# Substitutions in an antibody Fv designed against acyl-CoA-binding protein

The target was acyl-CoA-binding protein from Flavobacteriaceae.

Target sequence: MNRAFDEAVRLASNTAKKLPPDIRLALYARYKHATQRNHIVAFDQLADNDLRGAFKYNAMIQVRGLSITEAKVEYIDLVNMHIRD

Starting Fv, with heavy chain (HC) and light chain (LC) each numbered sequentially: VH: DVQLQESGPSLVKPSQTLSLTCSVTGDSITSGSWSWIRKFPGNRLEYMGYVDDDGSPYYNPSLKSRISITRDTSKNQYYLDLNSVTTEDTATYYCANYFLPYWGQGTLVTVSA VL: DIVLTQSPATLSVTPGNSVSLSCRASQSVIIFLHWYQQKSHESPRLLIKYASQLESGIPSRFRGRGRGTRFRLSINSVETEDFGMYFCQQSVTQTPTFGGGTKLEIK

Predicted structure:
């Protein structure tokens, strides 16, 4: 069931916590992969302005071998580590 | 390209504040995040914290009550202040860029009466 | 806190031979595991980032692999400049932690 992933996405979208730079990129890449939005969109439409196109490309390379389920699990794990109390 | 250099005292007395400067050349400190890391005798490494690209700091909870990391963008420098030091704080202190492979040369700070 | 356990503590090798260094995490670090080399009287040097990504300027004889809790650094055909300390570091948690190191020395 995708309920745990949807909740994690909601928590990440609403958080005021400042995350480490590479964790922010890791969440971005796993979200894009899990939702099948793997192509490059205008990179500032879905991510905050502190993410650069080159950093986004590198982060997408890290996830290209993952299944959708693996990307969701890792996304949830990162949210639980950094956002959920 | 990017070079980092630590500076500050090599000897600090117990209960004093250890203050170090990292001078960065070859890039602006506003374009990255910048860390302090220390290596104790016996080769144990500890991540102390960083200052993010917007000036917001992060501190290792084990040091939180004693540590301050700040920056001066006009000098392209960032700083470590560690209060109330003891002999357990004797270590080689490094500044480093968060994403890039650049570390300073390290500076040994001895805390001794 | 995530504990990183490196093994072996010391590895003696003749130049030209290949070696493999191990890093185990007490809980999953996903791919947020990095490898550093530190030679005597030098600062650490990043070799591998995110488990398997070779840092620019690092020789291709270095290779990283792993995911989750088990990671390895391989060095094919060790060269004399490769001797020194090797540390793994995780960045999956907000406070990164380091392994205790593996000393690579000439046999």

All structures and effects on binding described here were computed rather than measured.

## Trial 1: LC T95S

LC T95, in CDR-L3, had no stable contact with the target. The T95S substitution was predicted to enhance affinity greatly, and the variant became the template, the best design so far. Serine made no stable contact either. Elsewhere, LC F32 gained packing against target D22 and HC D52 lost its packing against target K18, which hardly explained so large an effect.

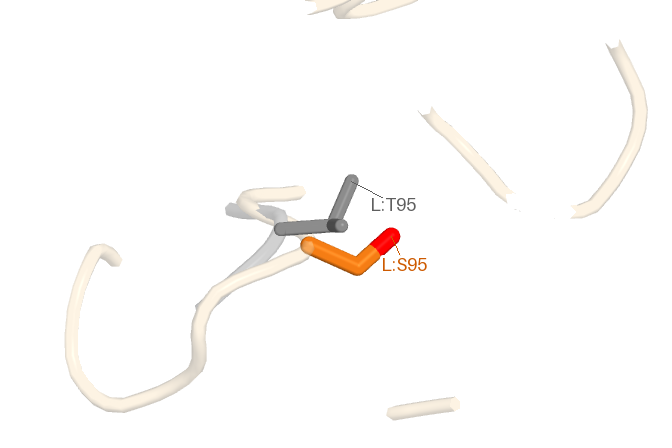
LC T95S, with the old side chain gray and the new one orange; target residues, blue in other close-ups, are too distant to appear. Here and below, any dashes link polar atoms that lie close in one sampled model; the text counts only contacts that most of the models share.

## Trial 2: HC D53G and Y98N

HC D53, in CDR-H2, formed a salt bridge with target K18, while HC Y98, in CDR-H3, had no consistent partner. Predicted binding after both substitutions was much weaker, and the template stood. The variant could not be placed reliably on the target, so neither the cause nor the responsible substitution could be identified.

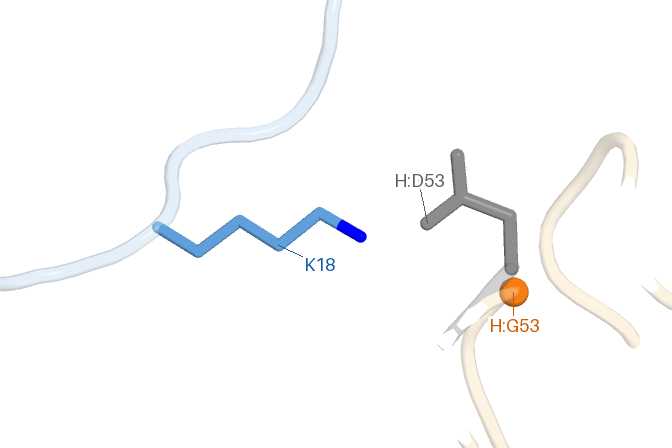
HC D53G beside target K18, with the variant superposed on the earlier pose.

## Trial 3: HC F99W and LC S91Y

HC F99, in CDR-H3, lay against target P21 and D22, and LC S91, in CDR-L3, grazed target D22 and I23. Of the template and this variant, the better predicted binder was by far the template. No dependable pose emerged. Both side chains grew, so crowding around target D22 was plausible, though neither was tested alone.

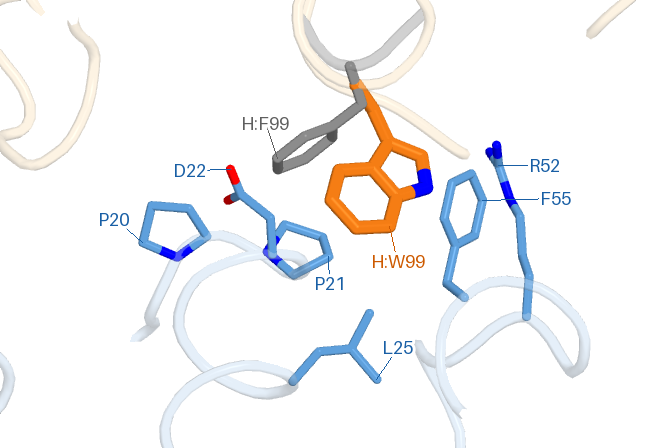
HC F99W with target P20, P21, D22, L25, R52 and F55.

## Trial 4: LC V92I

LC V92, in CDR-L3, packed against target M81 and made a backbone hydrogen bond to target H82. With V92I, computed binding went down, and the template was kept. Isoleucine preserved both interactions and also reached target L78, so the contacts did not account for the loss.

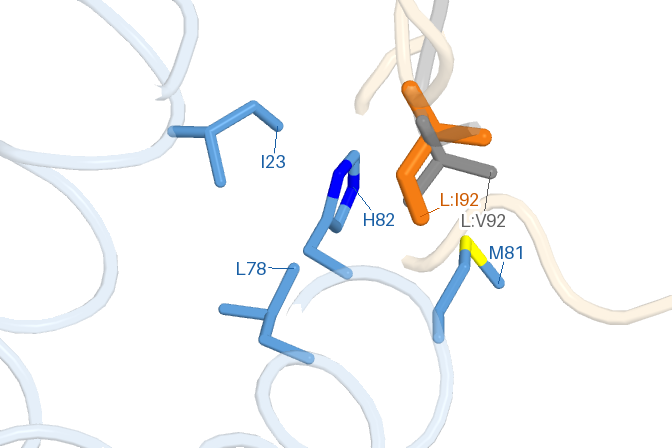
LC V92I with target I23, L78, M81 and H82.

## Trial 5: HC P101S and LC Q94D

HC P101, in CDR-H3, had no lasting target contact, and LC Q94, in CDR-L3, brushed target H82. With both substitutions, affinity was expected to decrease, and neither was retained. The new residues engaged the target as little as the old, but HC F99 lost its packing against target P21. Removing the proline may have loosened CDR-H3, although the added charge could also have contributed.

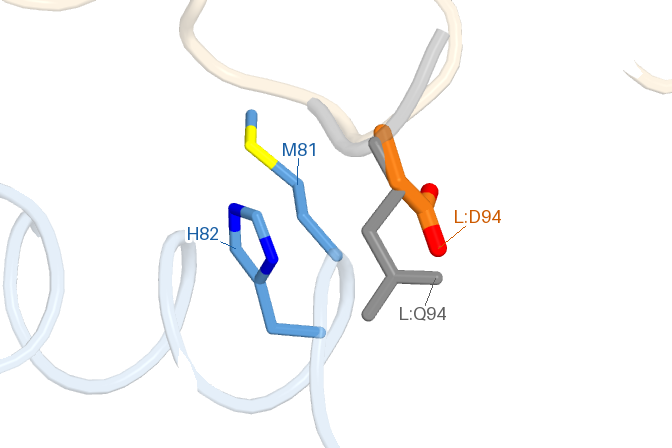
LC Q94D near target M81 and H82.

## Trial 6: LC I31V and V92I

LC I31, in CDR-L1, rested on target Q62, while LC V92 contacted target M81 and H82. The two substitutions enhanced predicted affinity and entered the template. LC V31 still met target Q62, and LC I92 again added target L78. Since V92I alone had been unfavorable on the same template, the gain pointed to I31V, by itself or in combination. Perhaps the shorter side chain fitted more easily against the target.

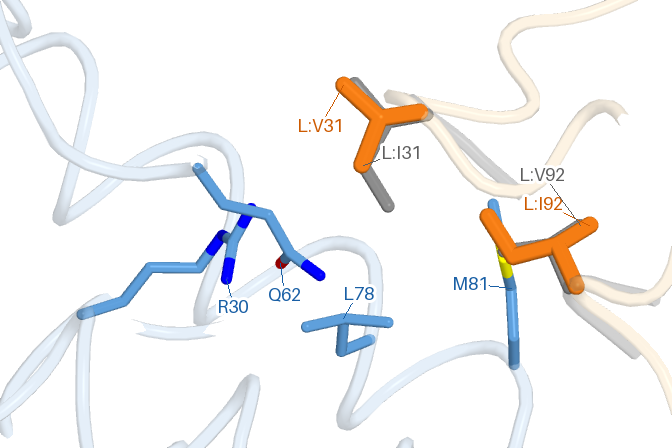
LC V92I and I31V with target R30, Q62, L78 and M81.

## Trial 7: LC F32L and P96K

LC F32, in CDR-L1, covered target D22, I23 and A26, whereas LC P96, in CDR-L3, had no regular partner. Between template and variant, the better modelled binder was the variant, which was carried forward.

LC L32 only skimmed target D22, I23 and Q62, and LC K96 made no stable contact. However, HC Y50 and Y98 now packed against target P21, and HC Y98 hydrogen-bonded to target D22. The HC D53 salt bridge to target K18 disappeared, as did hydrogen bonds from LC Y50 and Q53 to target D22 and N58, respectively. Aromatic packing on the proline may have outweighed these losses, but the two substitutions could not be credited separately.

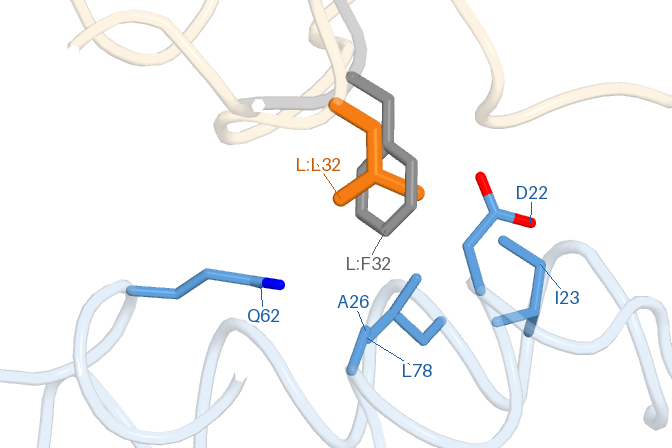
LC F32L with target D22, I23, A26, Q62 and L78.

## Trial 8: HC G32E and D53T

HC G32, in CDR-H1, had no persistent contact, and HC D53 sat near the like charge of target D48. With this pair, predicted binding fell, leaving the template unchanged. Neither new residue engaged the target steadily. Relieving the repulsion might have been expected to help, so the contacts offered no explanation.

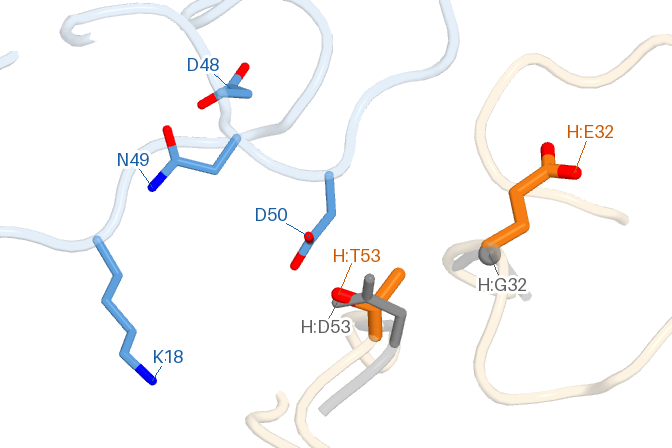
HC D53T and G32E with target K18, D48, N49 and D50.

## Trial 9: LC I30F

LC I30, in CDR-L1, leaned on target E74 and L78. With phenylalanine there, affinity was expected to drop, and isoleucine stayed. The ring kept both contacts and added target D77, while HC D53 regained its salt bridge to target K18. These gains did not explain the result, though a bulky ring may have suited this acidic helical surface poorly.

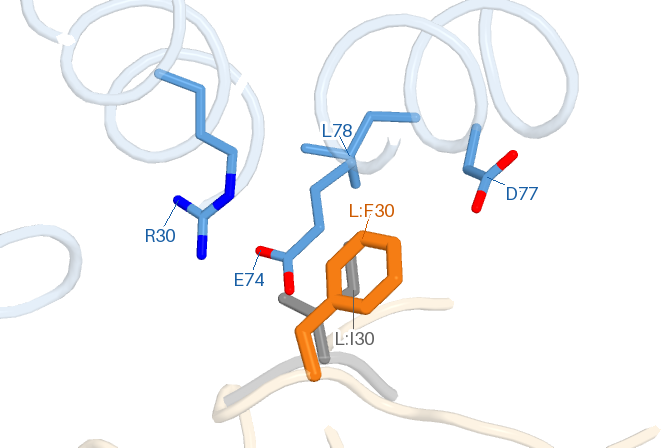
LC I30F with target R30, E74, D77 and L78.

## Trial 10: LC Y50W

LC Y50, in CDR-L2, packed against target D22 and Q62. The Y50W substitution reduced predicted affinity and was dropped. Tryptophan kept target Q62 but lost D22, while LC Q53 gained a hydrogen bond to the backbone of target N58. The larger indole probably could not sit as tyrosine had.

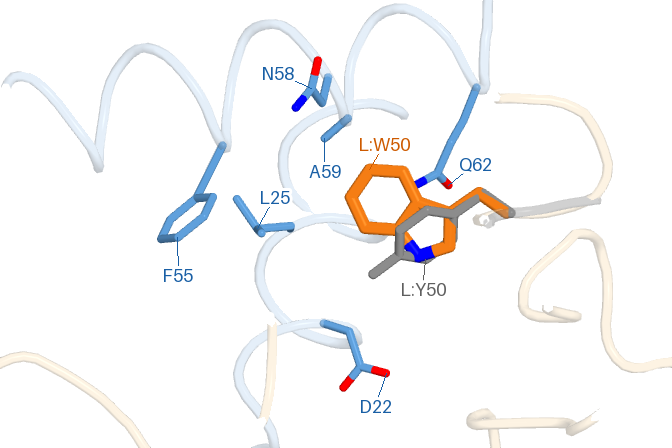
LC Y50W with target D22, L25, F55, N58, A59 and Q62.

## Trial 11: HC Y50R

HC Y50, in CDR-H2, lay across target P20 and P21. Modelled binding after Y50R was much weaker, so the template kept tyrosine. Arginine merely grazed target P20, and HC F99 lost target P21, although HC D52 and LC Q94 gained packing against target K18 and P20, respectively. Prolines pack well against aromatic faces, which a flexible, charged side chain probably could not replace.

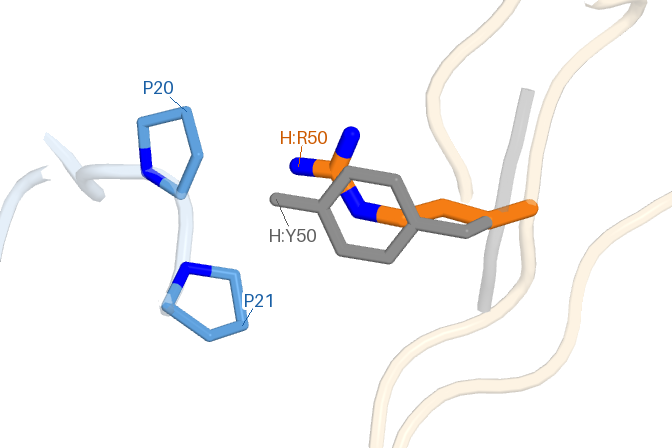
HC Y50R beside target P20 and P21.

## Trial 12: LC V31I

LC V31 contacted target Q62, and V31I restored the starting residue. Of the two designs, the template remained the better predicted binder. Isoleucine still touched target Q62, but framework residue LC R67 lost its hydrogen bond to that residue's backbone and its packing against target L66. The extra carbon may have disturbed neighboring contacts, consistent with trial 6.

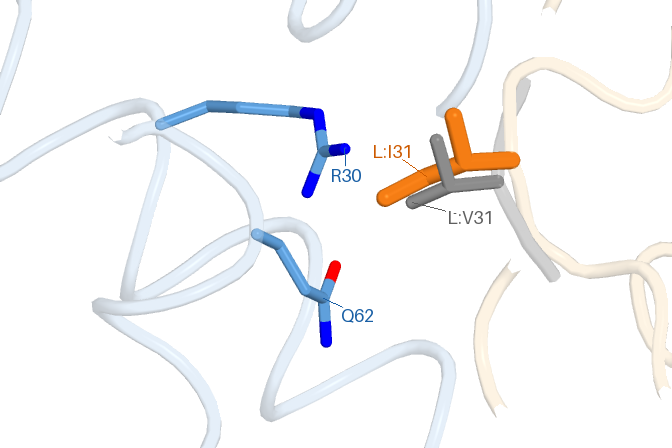
LC V31I with target R30 and Q62.

## Trial 13: HC Y50V

In the template, HC Y50 still covered target P20 and P21. With valine instead, computed binding went down sharply, and the variant was discarded. Valine made no steady contact, and HC D52 lost its salt bridge to target K18. New interactions of HC S56 with target K18 and HC Y58 with target L19 did not compensate. Together with Y50R, this suggested that the position needed the ring's reach and flat face.

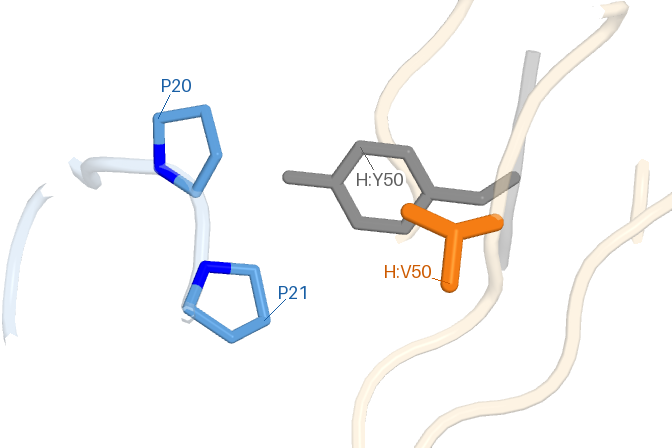
HC Y50V beside target P20 and P21.

## Trial 14: HC S33W

HC S33, in CDR-H1, only just reached target P21. With S33W, affinity was expected to increase, and the variant became the template. Tryptophan packed against target P21, D22, L25 and F55, and the pose shifted. HC Y50 gained packing and a hydrogen bond with target D22, and HC D52 met target P21 as HC Y98 left it. HC D52 and D54 lost their salt bridges to target K18. Covering this largely nonpolar patch was apparently worth more than those ion pairs.

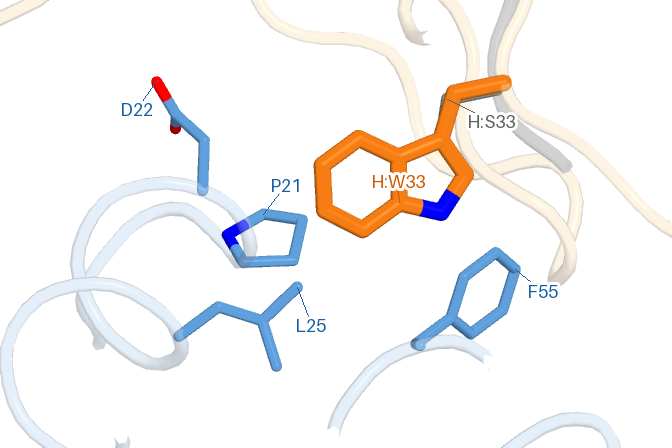
HC S33W with target P21, D22, L25 and F55, the old binder superposed on the new pose.

## Trial 15: HC W33V

HC W33 spanned target P21, D22, L25 and F55. The W33V substitution reduced modelled affinity, so tryptophan was retained. Valine scarcely reached target P21, and the pose shifted again, reversing the surrounding contact changes of trial 14. The restored salt bridges to target K18 did not offset the loss, supporting the idea that the indole's broad surface mattered more.

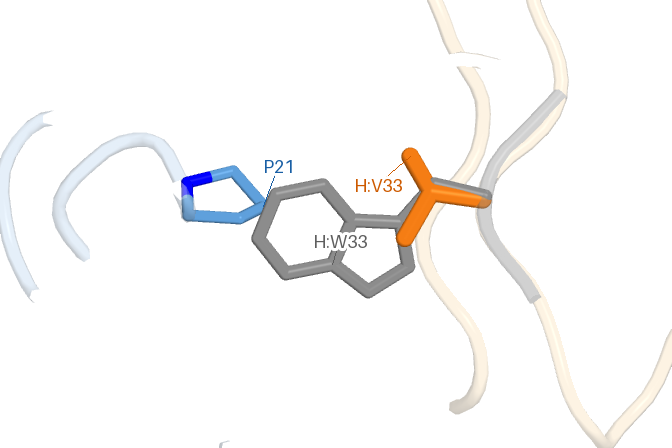
HC W33V with target P21, the old binder superposed on the new pose.

## Trial 16: HC S31Q

HC S31, in CDR-H1, lightly touched target F55. Predicted binding after S31Q was about the same, and the template stood. Glutamine made only glancing contact with target R52 and F55, probably too peripheral to matter.

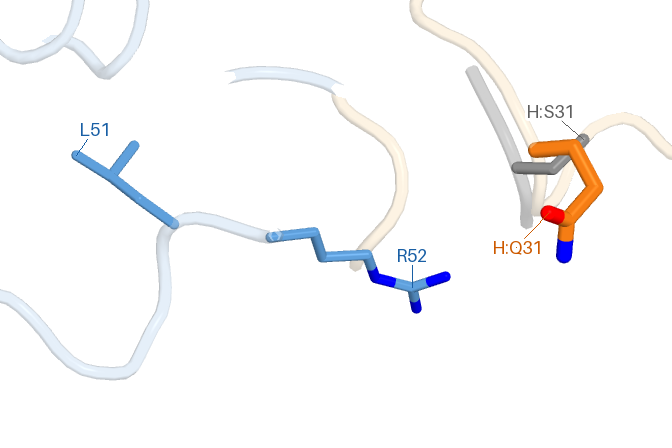
HC S31Q near target L51 and R52.

## The final design

The best design came from trial 14 and was predicted to bind far better than the starting Fv. It carried HC S33W and LC I31V, F32L, V92I, T95S and P96K.

Final sequences: VH: DVQLQESGPSLVKPSQTLSLTCSVTGDSITSGWWSWIRKFPGNRLEYMGYVDDDGSPYYNPSLKSRISITRDTSKNQYYLDLNSVTTEDTATYYCANYFLPYWGQGTLVTVSA VL: DIVLTQSPATLSVTPGNSVSLSCRASQSVIVLLHWYQQKSHESPRLLIKYASQLESGIPSRFRGRGRGTRFRLSINSVETEDFGMYFCQQSITQSKTFGGGTKLEIK

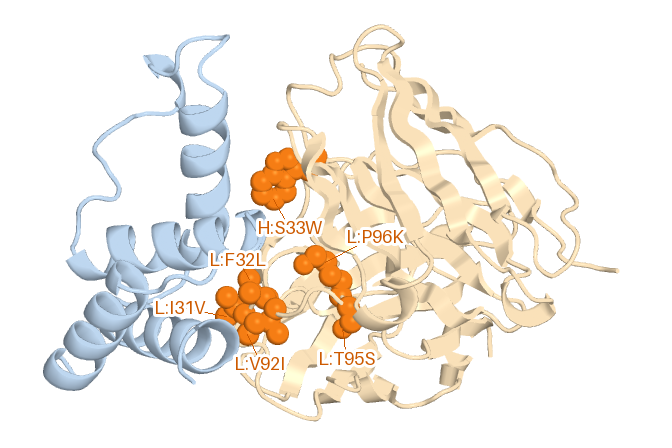
The final complex, with the target pale blue, the binder pale orange and side chains differing from the start as orange spheres.

## What this target wanted from a binder

The predictions favored aromatic side chains around target P20, P21, L25 and F55. In the confidently modelled final complex, HC W33, Y50, Y58 and F99 covered this patch, with the most direct evidence supporting tryptophan at HC 33 and tyrosine at HC 50. The adjoining target D22 took polar partners: hydrogen bonds from HC Y50, HC Y98 and LC Q94, and a salt bridge from LC K96. Salt bridges to target K18 appeared dispensable.

Along target E74 to M81, modest aliphatic residues were favored, with isoleucine preferred to phenylalanine at LC 30 and valine to isoleucine at LC 31. LC I92 packed there too, but showed no benefit alone. LC Y50 and Q53 covered target I61, Q62 and R64 between them, and the positive LC R67 paired with target E70 and E74.

The predictions argued against giving up the rings at HC 33 and 50, enlarging LC 30, 31 or 50, and enlarging HC 99 and LC 91 together. Added bulk was favored where it reached a broad nonpolar surface, but extra contacts alone did not ensure stronger predicted binding.